# Designing a minibinder against a DUF2421 domain-containing protein

The target, a DUF2421 domain-containing protein from Agaricomycetes: MDDELSLVPKPMRHYRAVILIIQKILDLMTGLRKIREHMPCKETVASVLKERREFISCICLSLFASEHVFRAQQPLPQFLPSARQALETLTSQIEAKTRRAIDEDVESFKGISLAYSVAECEVMGDMVDTIEELLELCRQLFEMSLEEGPGMPGEGWFSTLGRG

The starting binder, 87 residues long: NLKKYIKAQKKQAKASKKALKDSGDDSEQNKMMIKANEDQIDFLEDLMEEVEELEKSDDDDEEKLMFLWWDFMLQILIHMLIKLKLQ

Computed backbone of the complex, before any changes:
Amino acid sequence: MDDELSLVPKPMRHYRAVILIIQKILDLMTGLRKIREHMPCKETVASVLKERREFISCICLSLFASEHVFRAQQPLPQFLPSARQALETLTSQIEAKTRRAIDEDVESFKGISLAYSVAECEVMGDMVDTIEELLELCRQLFEMSLEEGPGMPGEGWFSTLGRG
Amino acid sequence: NLKKYIKAQKKQAKASKKALKDSGDDSEQNKMMIKANEDQIDFLEDLMEEVEELEKSDDDDEEKLMFLWWDFMLQILIHMLIKLKLQ
Repeated sequence: MDDELSLVPKPMRHYRAVILIIQKILDLMTGLRKIREHMPCKETVASVLKERREFISCICLSLFASEHVFRAQQPLPQFLPSARQALETLTSQIEAKTRRAIDEDVESFKGISLAYSVAECEVMGDMVDTIEELLELCRQLFEMSLEEGPGMPGEGWFSTLGRG
Repeated sequence: NLKKYIKAQKKQAKASKKALKDSGDDSEQNKMMIKANEDQIDFLEDLMEEVEELEKSDDDDEEKLMFLWWDFMLQILIHMLIKLKLQ
């Protein structure tokens, strides 16, 4: 009944910002996929599978937690793993293995392959920056829910807030 | 770590649902909060199935693993967009 014409304002500016951030994340994912698909010596690039899994998991958790803020009107989890720290661990391992490959004169350290690896790390950094922006928007939306109080119109805001 | 996080969130949602049902409150607000927890549990169960499928395919093939994780992230992002449109 209140799905088409609501006289209660919604935080449309913040919702618009989240949509734009999601679009930016999609563009960055596309960029990472293209880098990986066109990398000329994939099998000769240093393998960091464990660190890559951890990084991707942190990104997925951040996205998952953000989805819950919108769906359940709950604050972000207190113990959300840091995608920034996971990225730093991943890039440190990439750097260490690249340095070892240089010392051993491995074919995987060709100028073009290094350029793709640097581009990948740069895009992953942009991804974390964008995720941190998303998480900050989620925090702001939760704070706006507190100002409206529990049980207000605009359903889903504060109704399940963690009062205990 | 992702599986542990999903399990903890599911346990919390189940506990919240139980507390709301045990309260005996028949208000529409309470019924909506119960439904929200049920929807969260359903979503978390679907997500756990996806994560377990991804781990079954997690051989040493880094390229295959990367593309599967990208598809998983896309699924979460689409789910978020649908939720935002319904707001």

The target site is largely helical. Its nonpolar residues include Ile19, Ile22, Leu26, Met29, Ile56, Cys60, Leu63, Phe64, Phe70 and Phe158, accompanied by Tyr15 and the charged Arg33, Arg52, Arg53 and Glu67. All structures and binding outcomes here are computational predictions, not experimental measurements. The starting binder has no reliably modelled position on the target.

## Mutant 1

Consider Q87N. Does it raise, lower or preserve predicted binding? It preserves it.

Shortening the binder's last side chain keeps its amide chemistry, and Asn87 only grazes the target's Lys10. The starting design stays.

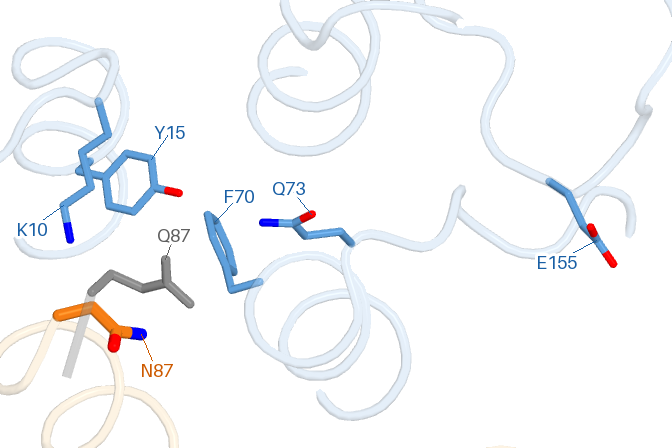
Q87N with target Lys10, Tyr15 and Phe70, showing the old side chain in gray, the new one in orange and target residues in blue. These views use one predicted model apiece and draw its polar contacts as dashes; the text counts only contacts that most of the models share.

## Mutant 2

Is N1F+L81K+K83Y+L84G a favourable change? No, it is predicted to be unfavourable.

The mutations alter the binder's first residue and strip two leucines from the end of helix 3. Neither design docks convincingly, so contacts cannot explain the decline. The mutant is dropped.

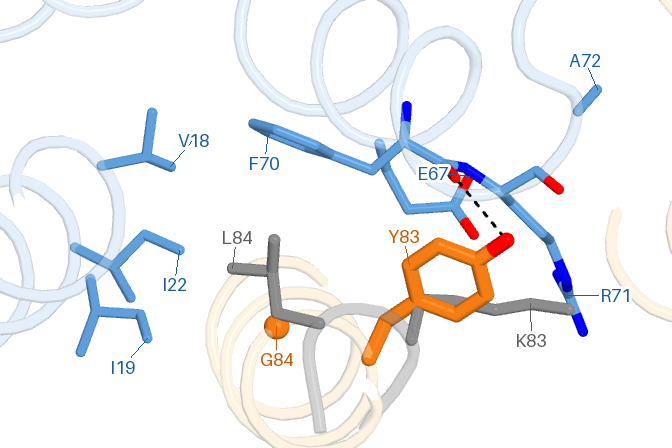
L84G and K83Y with target Val18, Ile19, Ile22 and Phe70.

## Mutant 3

Does L65Y+L74A+M80R+L84V leave binding better or worse than in the best design so far? Neither; predicted binding is about equal.

Four nonpolar side chains on helix 3 change in size or polarity, but the binder still finds no definite placement, so little is learned about these positions. None of the mutations is kept.

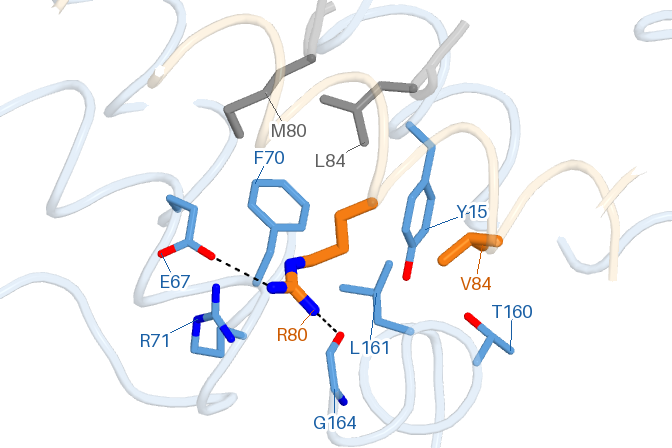
M80R and L84V with target Tyr15, Glu67 and Phe70, the old binder overlaid on the new pose.

## Mutant 4

True or false: S16E+F67K+I78K+Q87N and the best design so far bind about equally? False; the mutant is predicted to bind far better.

The binder now has a defined pose. On helix 3, Lys78 rests against target Leu26, while Lys67 lies near target Arg33, a normally unfavourable pairing of like charges. Glu16 on helix 1 makes no consistent target contact, and Asn87 brushes target Tyr15.

These contacts hardly explain so large a gain. Replacing two greasy residues with lysines may discourage competing orientations, but only Q87N has been tried alone, and it was neutral. All four mutations carry forward.

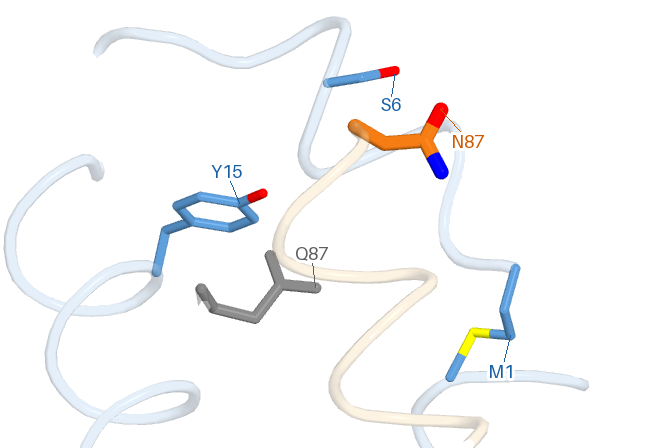
Q87N with target Met1, Ser6 and Tyr15, the old binder overlaid on the new pose.

## Mutant 5

Does L81F improve binding, or is it a liability? It is predicted to be a severe liability.

The binder's Leu81, on helix 3, nestles against target Ile19, Ile22 and Gln23. With phenylalanine, the pose becomes uncertain. A rigid ring probably fits poorly where the smaller, branched leucine sits, so Leu81 stays.

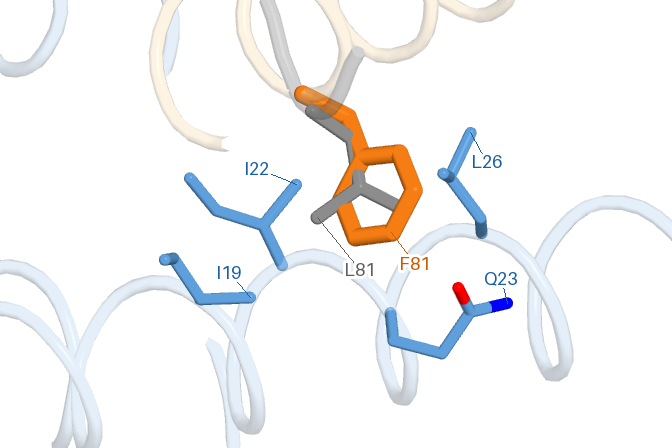
L81F with target Ile19, Ile22, Gln23 and Leu26.

## Mutant 6

Consider M73F. Does predicted binding rise, fall or hold? It falls sharply.

Met73, midway along binder helix 3, meets target Cys60, Leu63 and Phe64. Phenylalanine is also hydrophobic, yet the mutant has no dependable pose. This spot may need methionine's slender, flexible chain, which is retained.

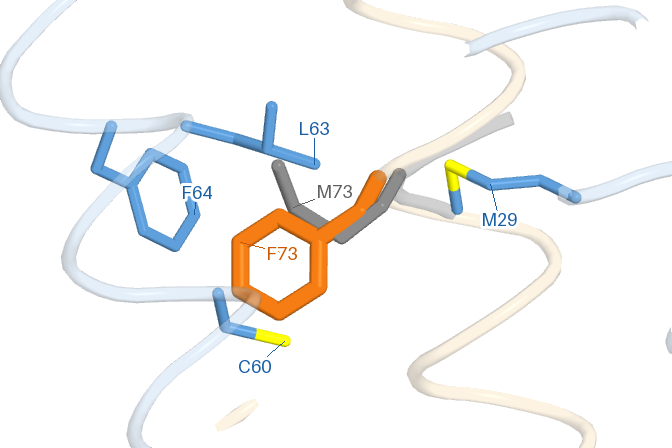
M73F with target Met29, Cys60, Leu63 and Phe64, the mutant overlaid on the earlier pose.

## Mutant 7

Would you call L74W+K78I favourable for binding? No, the prediction is strongly unfavourable.

On the binder, Trp74 keeps leucine's contact with target Met29 and adds Leu26, which the restored Ile78 touches just as lysine did. The pose shifts, however. Binder Glu62 switches its salt bridge from target Arg53 to Arg52, and Met66 loses target Leu49, while Tyr5 and Leu65 pick up target Leu61 and Arg53, respectively.

The bulky indole may displace the helix, or losing Lys78 may matter; the two effects cannot be separated. Both mutations are discarded.

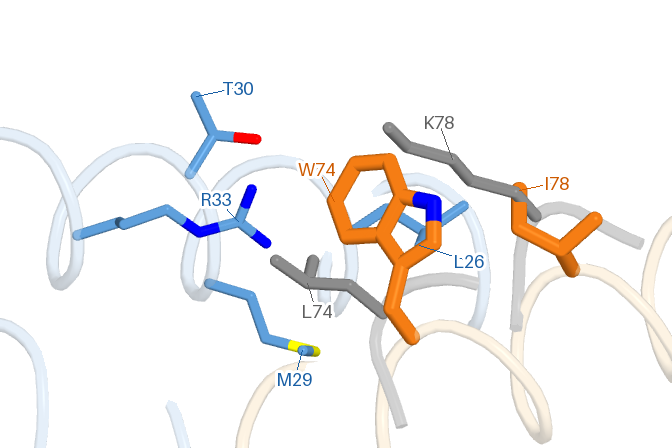
L74W and K78I with target Leu26, Met29, Thr30 and Arg33.

## Mutant 8

Does W69K make the binder better or worse than the best design so far? Better, according to the prediction.

Trp69 on binder helix 3 lies against target Cys60, which Lys69 scarcely reaches. Meanwhile, Gln9 on binder helix 1 gains a hydrogen bond to target Glu67. Removing the large ring may let the binder settle more comfortably, outweighing the lost packing. Lys69 carries forward.

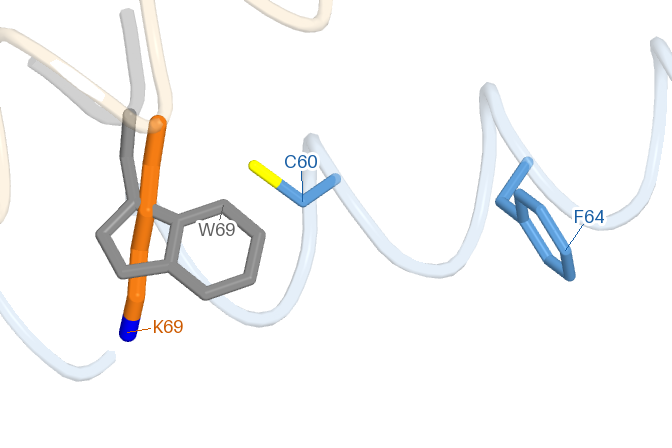
W69K with target Cys60 and Phe64.

## Mutant 9

True or false: L84F binds about as well as the best design so far? True, as modelled.

Near the end of binder helix 3, Leu84 contacts target Tyr15, Ile19 and Phe158. Phe84 keeps the first two, loses Phe158, and adds Val18, Ile22, Phe70, Leu161 and a backbone hydrogen bond to Tyr15. The nonpolar pocket appears to accept the ring, but more contacts bring no clear gain. Leu84 is retained.

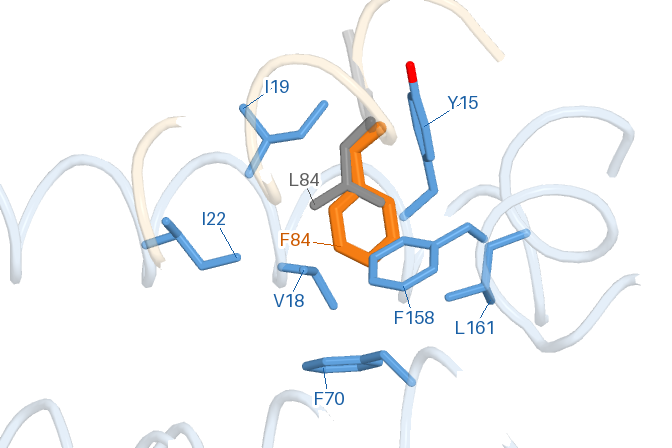
L84F with target Tyr15, Val18, Ile19, Ile22, Phe70, Phe158 and Leu161.

## Mutant 10

Is E62H+K69Q+W70H+N87H an improvement or a liability? Neither; it is predicted to be neutral.

Binder His62 still touches target Leu49 but replaces the salt bridge to Arg53 with a hydrogen bond. His70 keeps target Met29 and Leu32 and adds Arg33, giving up tryptophan's contacts with Ile56 and Met127 and its hydrogen bond to the Met29 backbone. Gln69 grazes target Arg53 instead of Cys60, and His87 moves from target Gly162 to Tyr15.

Binder helix 1 gains packing around target Cys60, Leu61 and Phe64 but loses Gln9's hydrogen bond, and helix 3 loses touch at Met66 with target Ile56 and at Leu77 with Ile22. Gains and losses may cancel. The mutant is set aside.

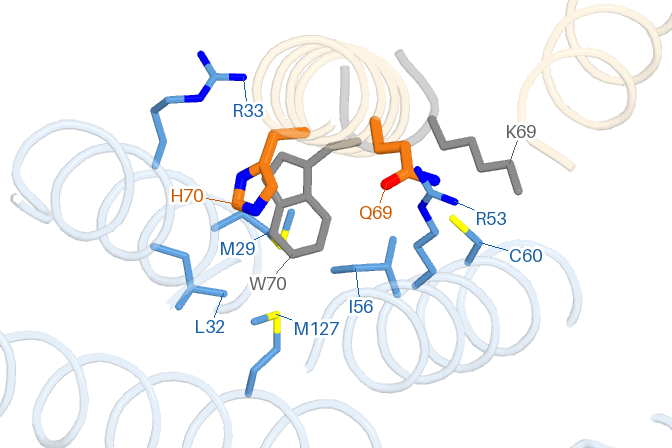
W70H and K69Q with target Met29, Leu32, Arg33, Arg53, Ile56 and Cys60.

## Mutant 11

Consider L84K. Is predicted binding raised, lowered or preserved? It is greatly lowered.

Binder Lys84 holds on to target Ile19 but loses leucine's contacts with Tyr15 and Phe158. A charge is probably costly in this nonpolar pocket. Leu84 stays.

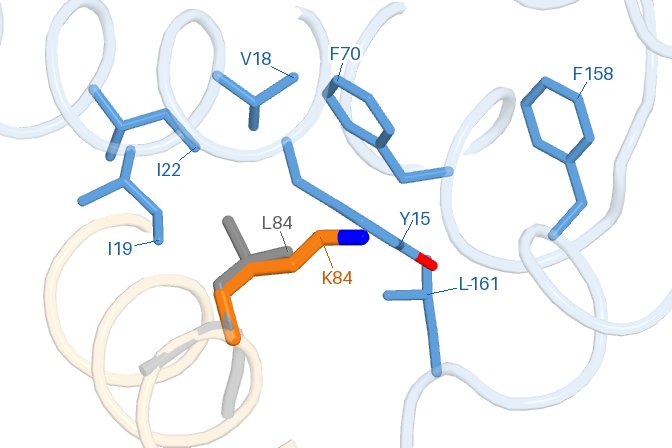
L84K with target Tyr15, Ile19, Phe70 and Phe158.

## Mutant 12

Is L84W a favourable substitution? No, it is predicted to be highly unfavourable.

Binder Trp84 touches target Val18, Ile19 and Phe70 but loses Tyr15 and Phe158, and binder Leu77 parts from target Ile25. Since phenylalanine is tolerated, the likely problem is the indole's size and shape rather than aromaticity. The mutation is rejected.

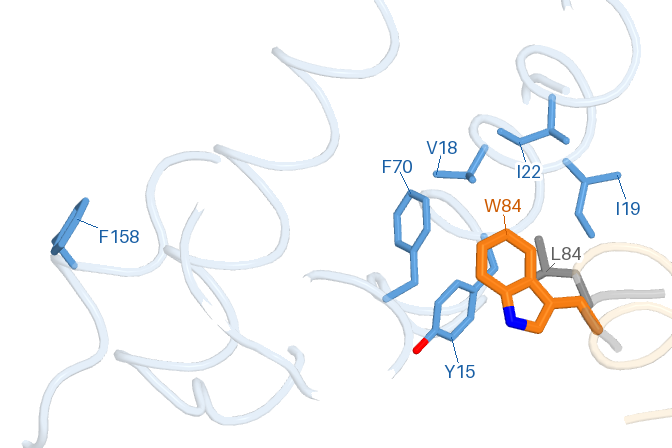
L84W with target Tyr15, Val18, Ile19, Phe70 and Phe158.

## Mutant 13

Does M73F+K78Y+M80K+L84Y bind better or worse than the best design so far? Far worse, by prediction.

The binder adopts a different pose. Its Phe73 leaves target Met29, Cys60 and Leu63 for Ile19 and Gln23, and Lys80 leaves Ile22, Glu67 and Phe70 for Leu26. Tyr78 moves from target Leu26 to Leu63, Phe64 and Glu67. Tyr84 abandons its pocket for the region around target Met29 and Ile56, hydrogen bonding to Arg52 and Glu120.

The new contacts apparently cannot replace the old fit. M73F was harmful alone, though the others may contribute. None is kept.

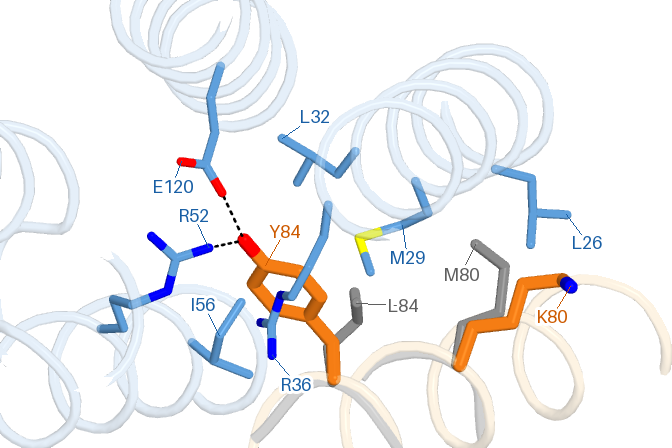
L84Y and M80K with target Leu26, Met29, Arg52, Ile56 and Glu120, the old binder overlaid on the new pose.

## Mutant 14

True or false: W70N+M73F+K78R+L81H matches the best design so far? False; its predicted binding is much weaker.

No trustworthy pose remains. The mutations replace binder Trp70, Met73, Lys78 and Leu81, which together cover a stretch of the target including Ile19, Ile22, Leu26, Met29, Ile56 and Leu63. Greater polarity at 70 and 81 may compound the known cost of M73F. The mutant is dropped.

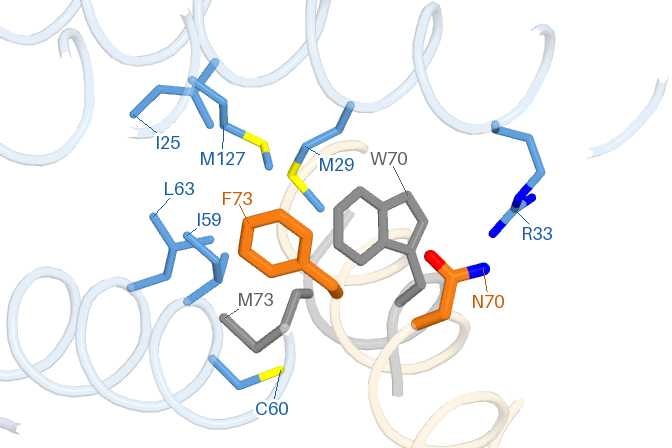
M73F and W70N with target Met29, Arg33, Cys60, Leu63 and Met127, the mutant overlaid on the earlier pose.

## Mutant 15

Does I76L+L84F help binding or hinder it? It is predicted to help.

On binder helix 3, Leu76 keeps isoleucine's contact with target Glu67 and also reaches Leu63. Phe84 makes the same contacts as when tried alone, this time retaining target Phe158. On helix 1, Tyr5 gains target Cys60 and Leu61, and Ala8 gains Phe64.

Because L84F alone was neutral, the gain probably depends on I76L, either by itself or together with Phe84. Leucine branches farther from the backbone and may seat the helix better. Both mutations are kept.

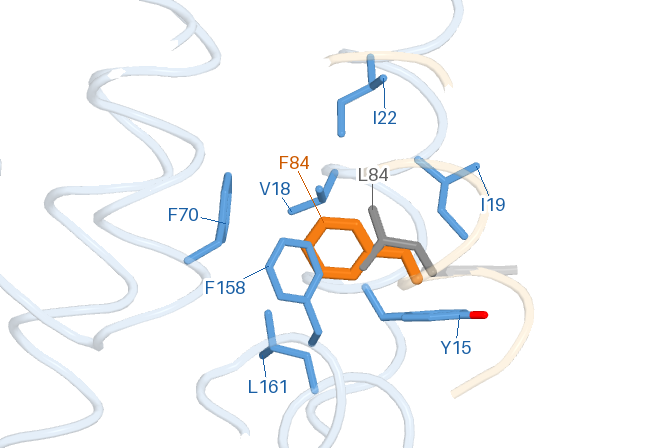
L84F with target Tyr15, Val18, Ile19, Ile22, Phe70, Phe158 and Leu161.

## What this target wants from a binder

The best design overall is mutant 15: NLKKYIKAQKKQAKAEKKALKDSGDDSEQNKMMIKANEDQIDFLEDLMEEVEELEKSDDDDEEKLMKLKWDFMLQLLKHMLIKFKLN

It carries S16E+F67K+W69K+I76L+I78K+L84F+Q87N, has a confidently modelled interface, and is predicted to bind far better than the starting design.

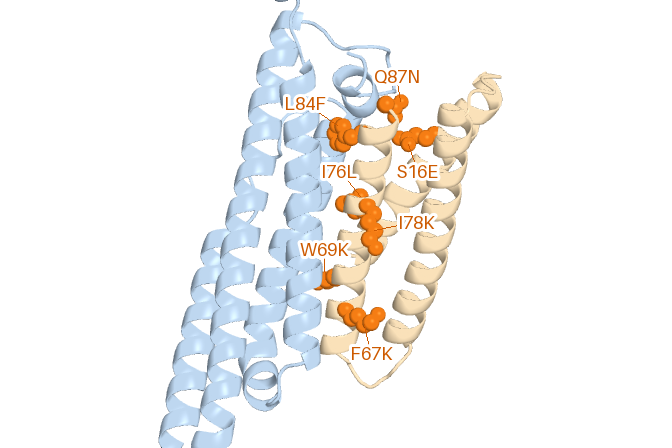
The final complex, with the target pale blue, the binder pale orange and side chains that differ from the start as orange spheres.

The predictions favour a closely fitted hydrophobic face on binder helix 3. That means flexible Met73 against target Met29, Cys60 and Leu63, and Leu81 against Ile19 and Ile22. At position 84, leucine or phenylalanine suits the pocket by target Tyr15 and Phe158, with Phe84 doing best alongside Leu76. Binder Met66, Trp70, Leu74, Leu77 and Met80 extend this face, although none was varied alone.

Helix 1 adds support, with Tyr5 and Ala8 against target Phe64, and Gln9 and Gln12 hydrogen bonding to target Glu67 and Arg71. Binder Glu62, Glu63 and Asp71 pair with target Arg53, Arg52 and Arg33, respectively, though the salt bridge from Glu62 appears replaceable. The predictions also prefer lysine to tryptophan at 69, and favour Lys67 and Lys78 as part of a group with Glu16 and Asn87.

They weigh against phenylalanine at 73 or 81, lysine or tryptophan at 84, and the L74W+K78I pair. On this target, a side chain's fit appears to matter more than its bulk or how many residues it touches.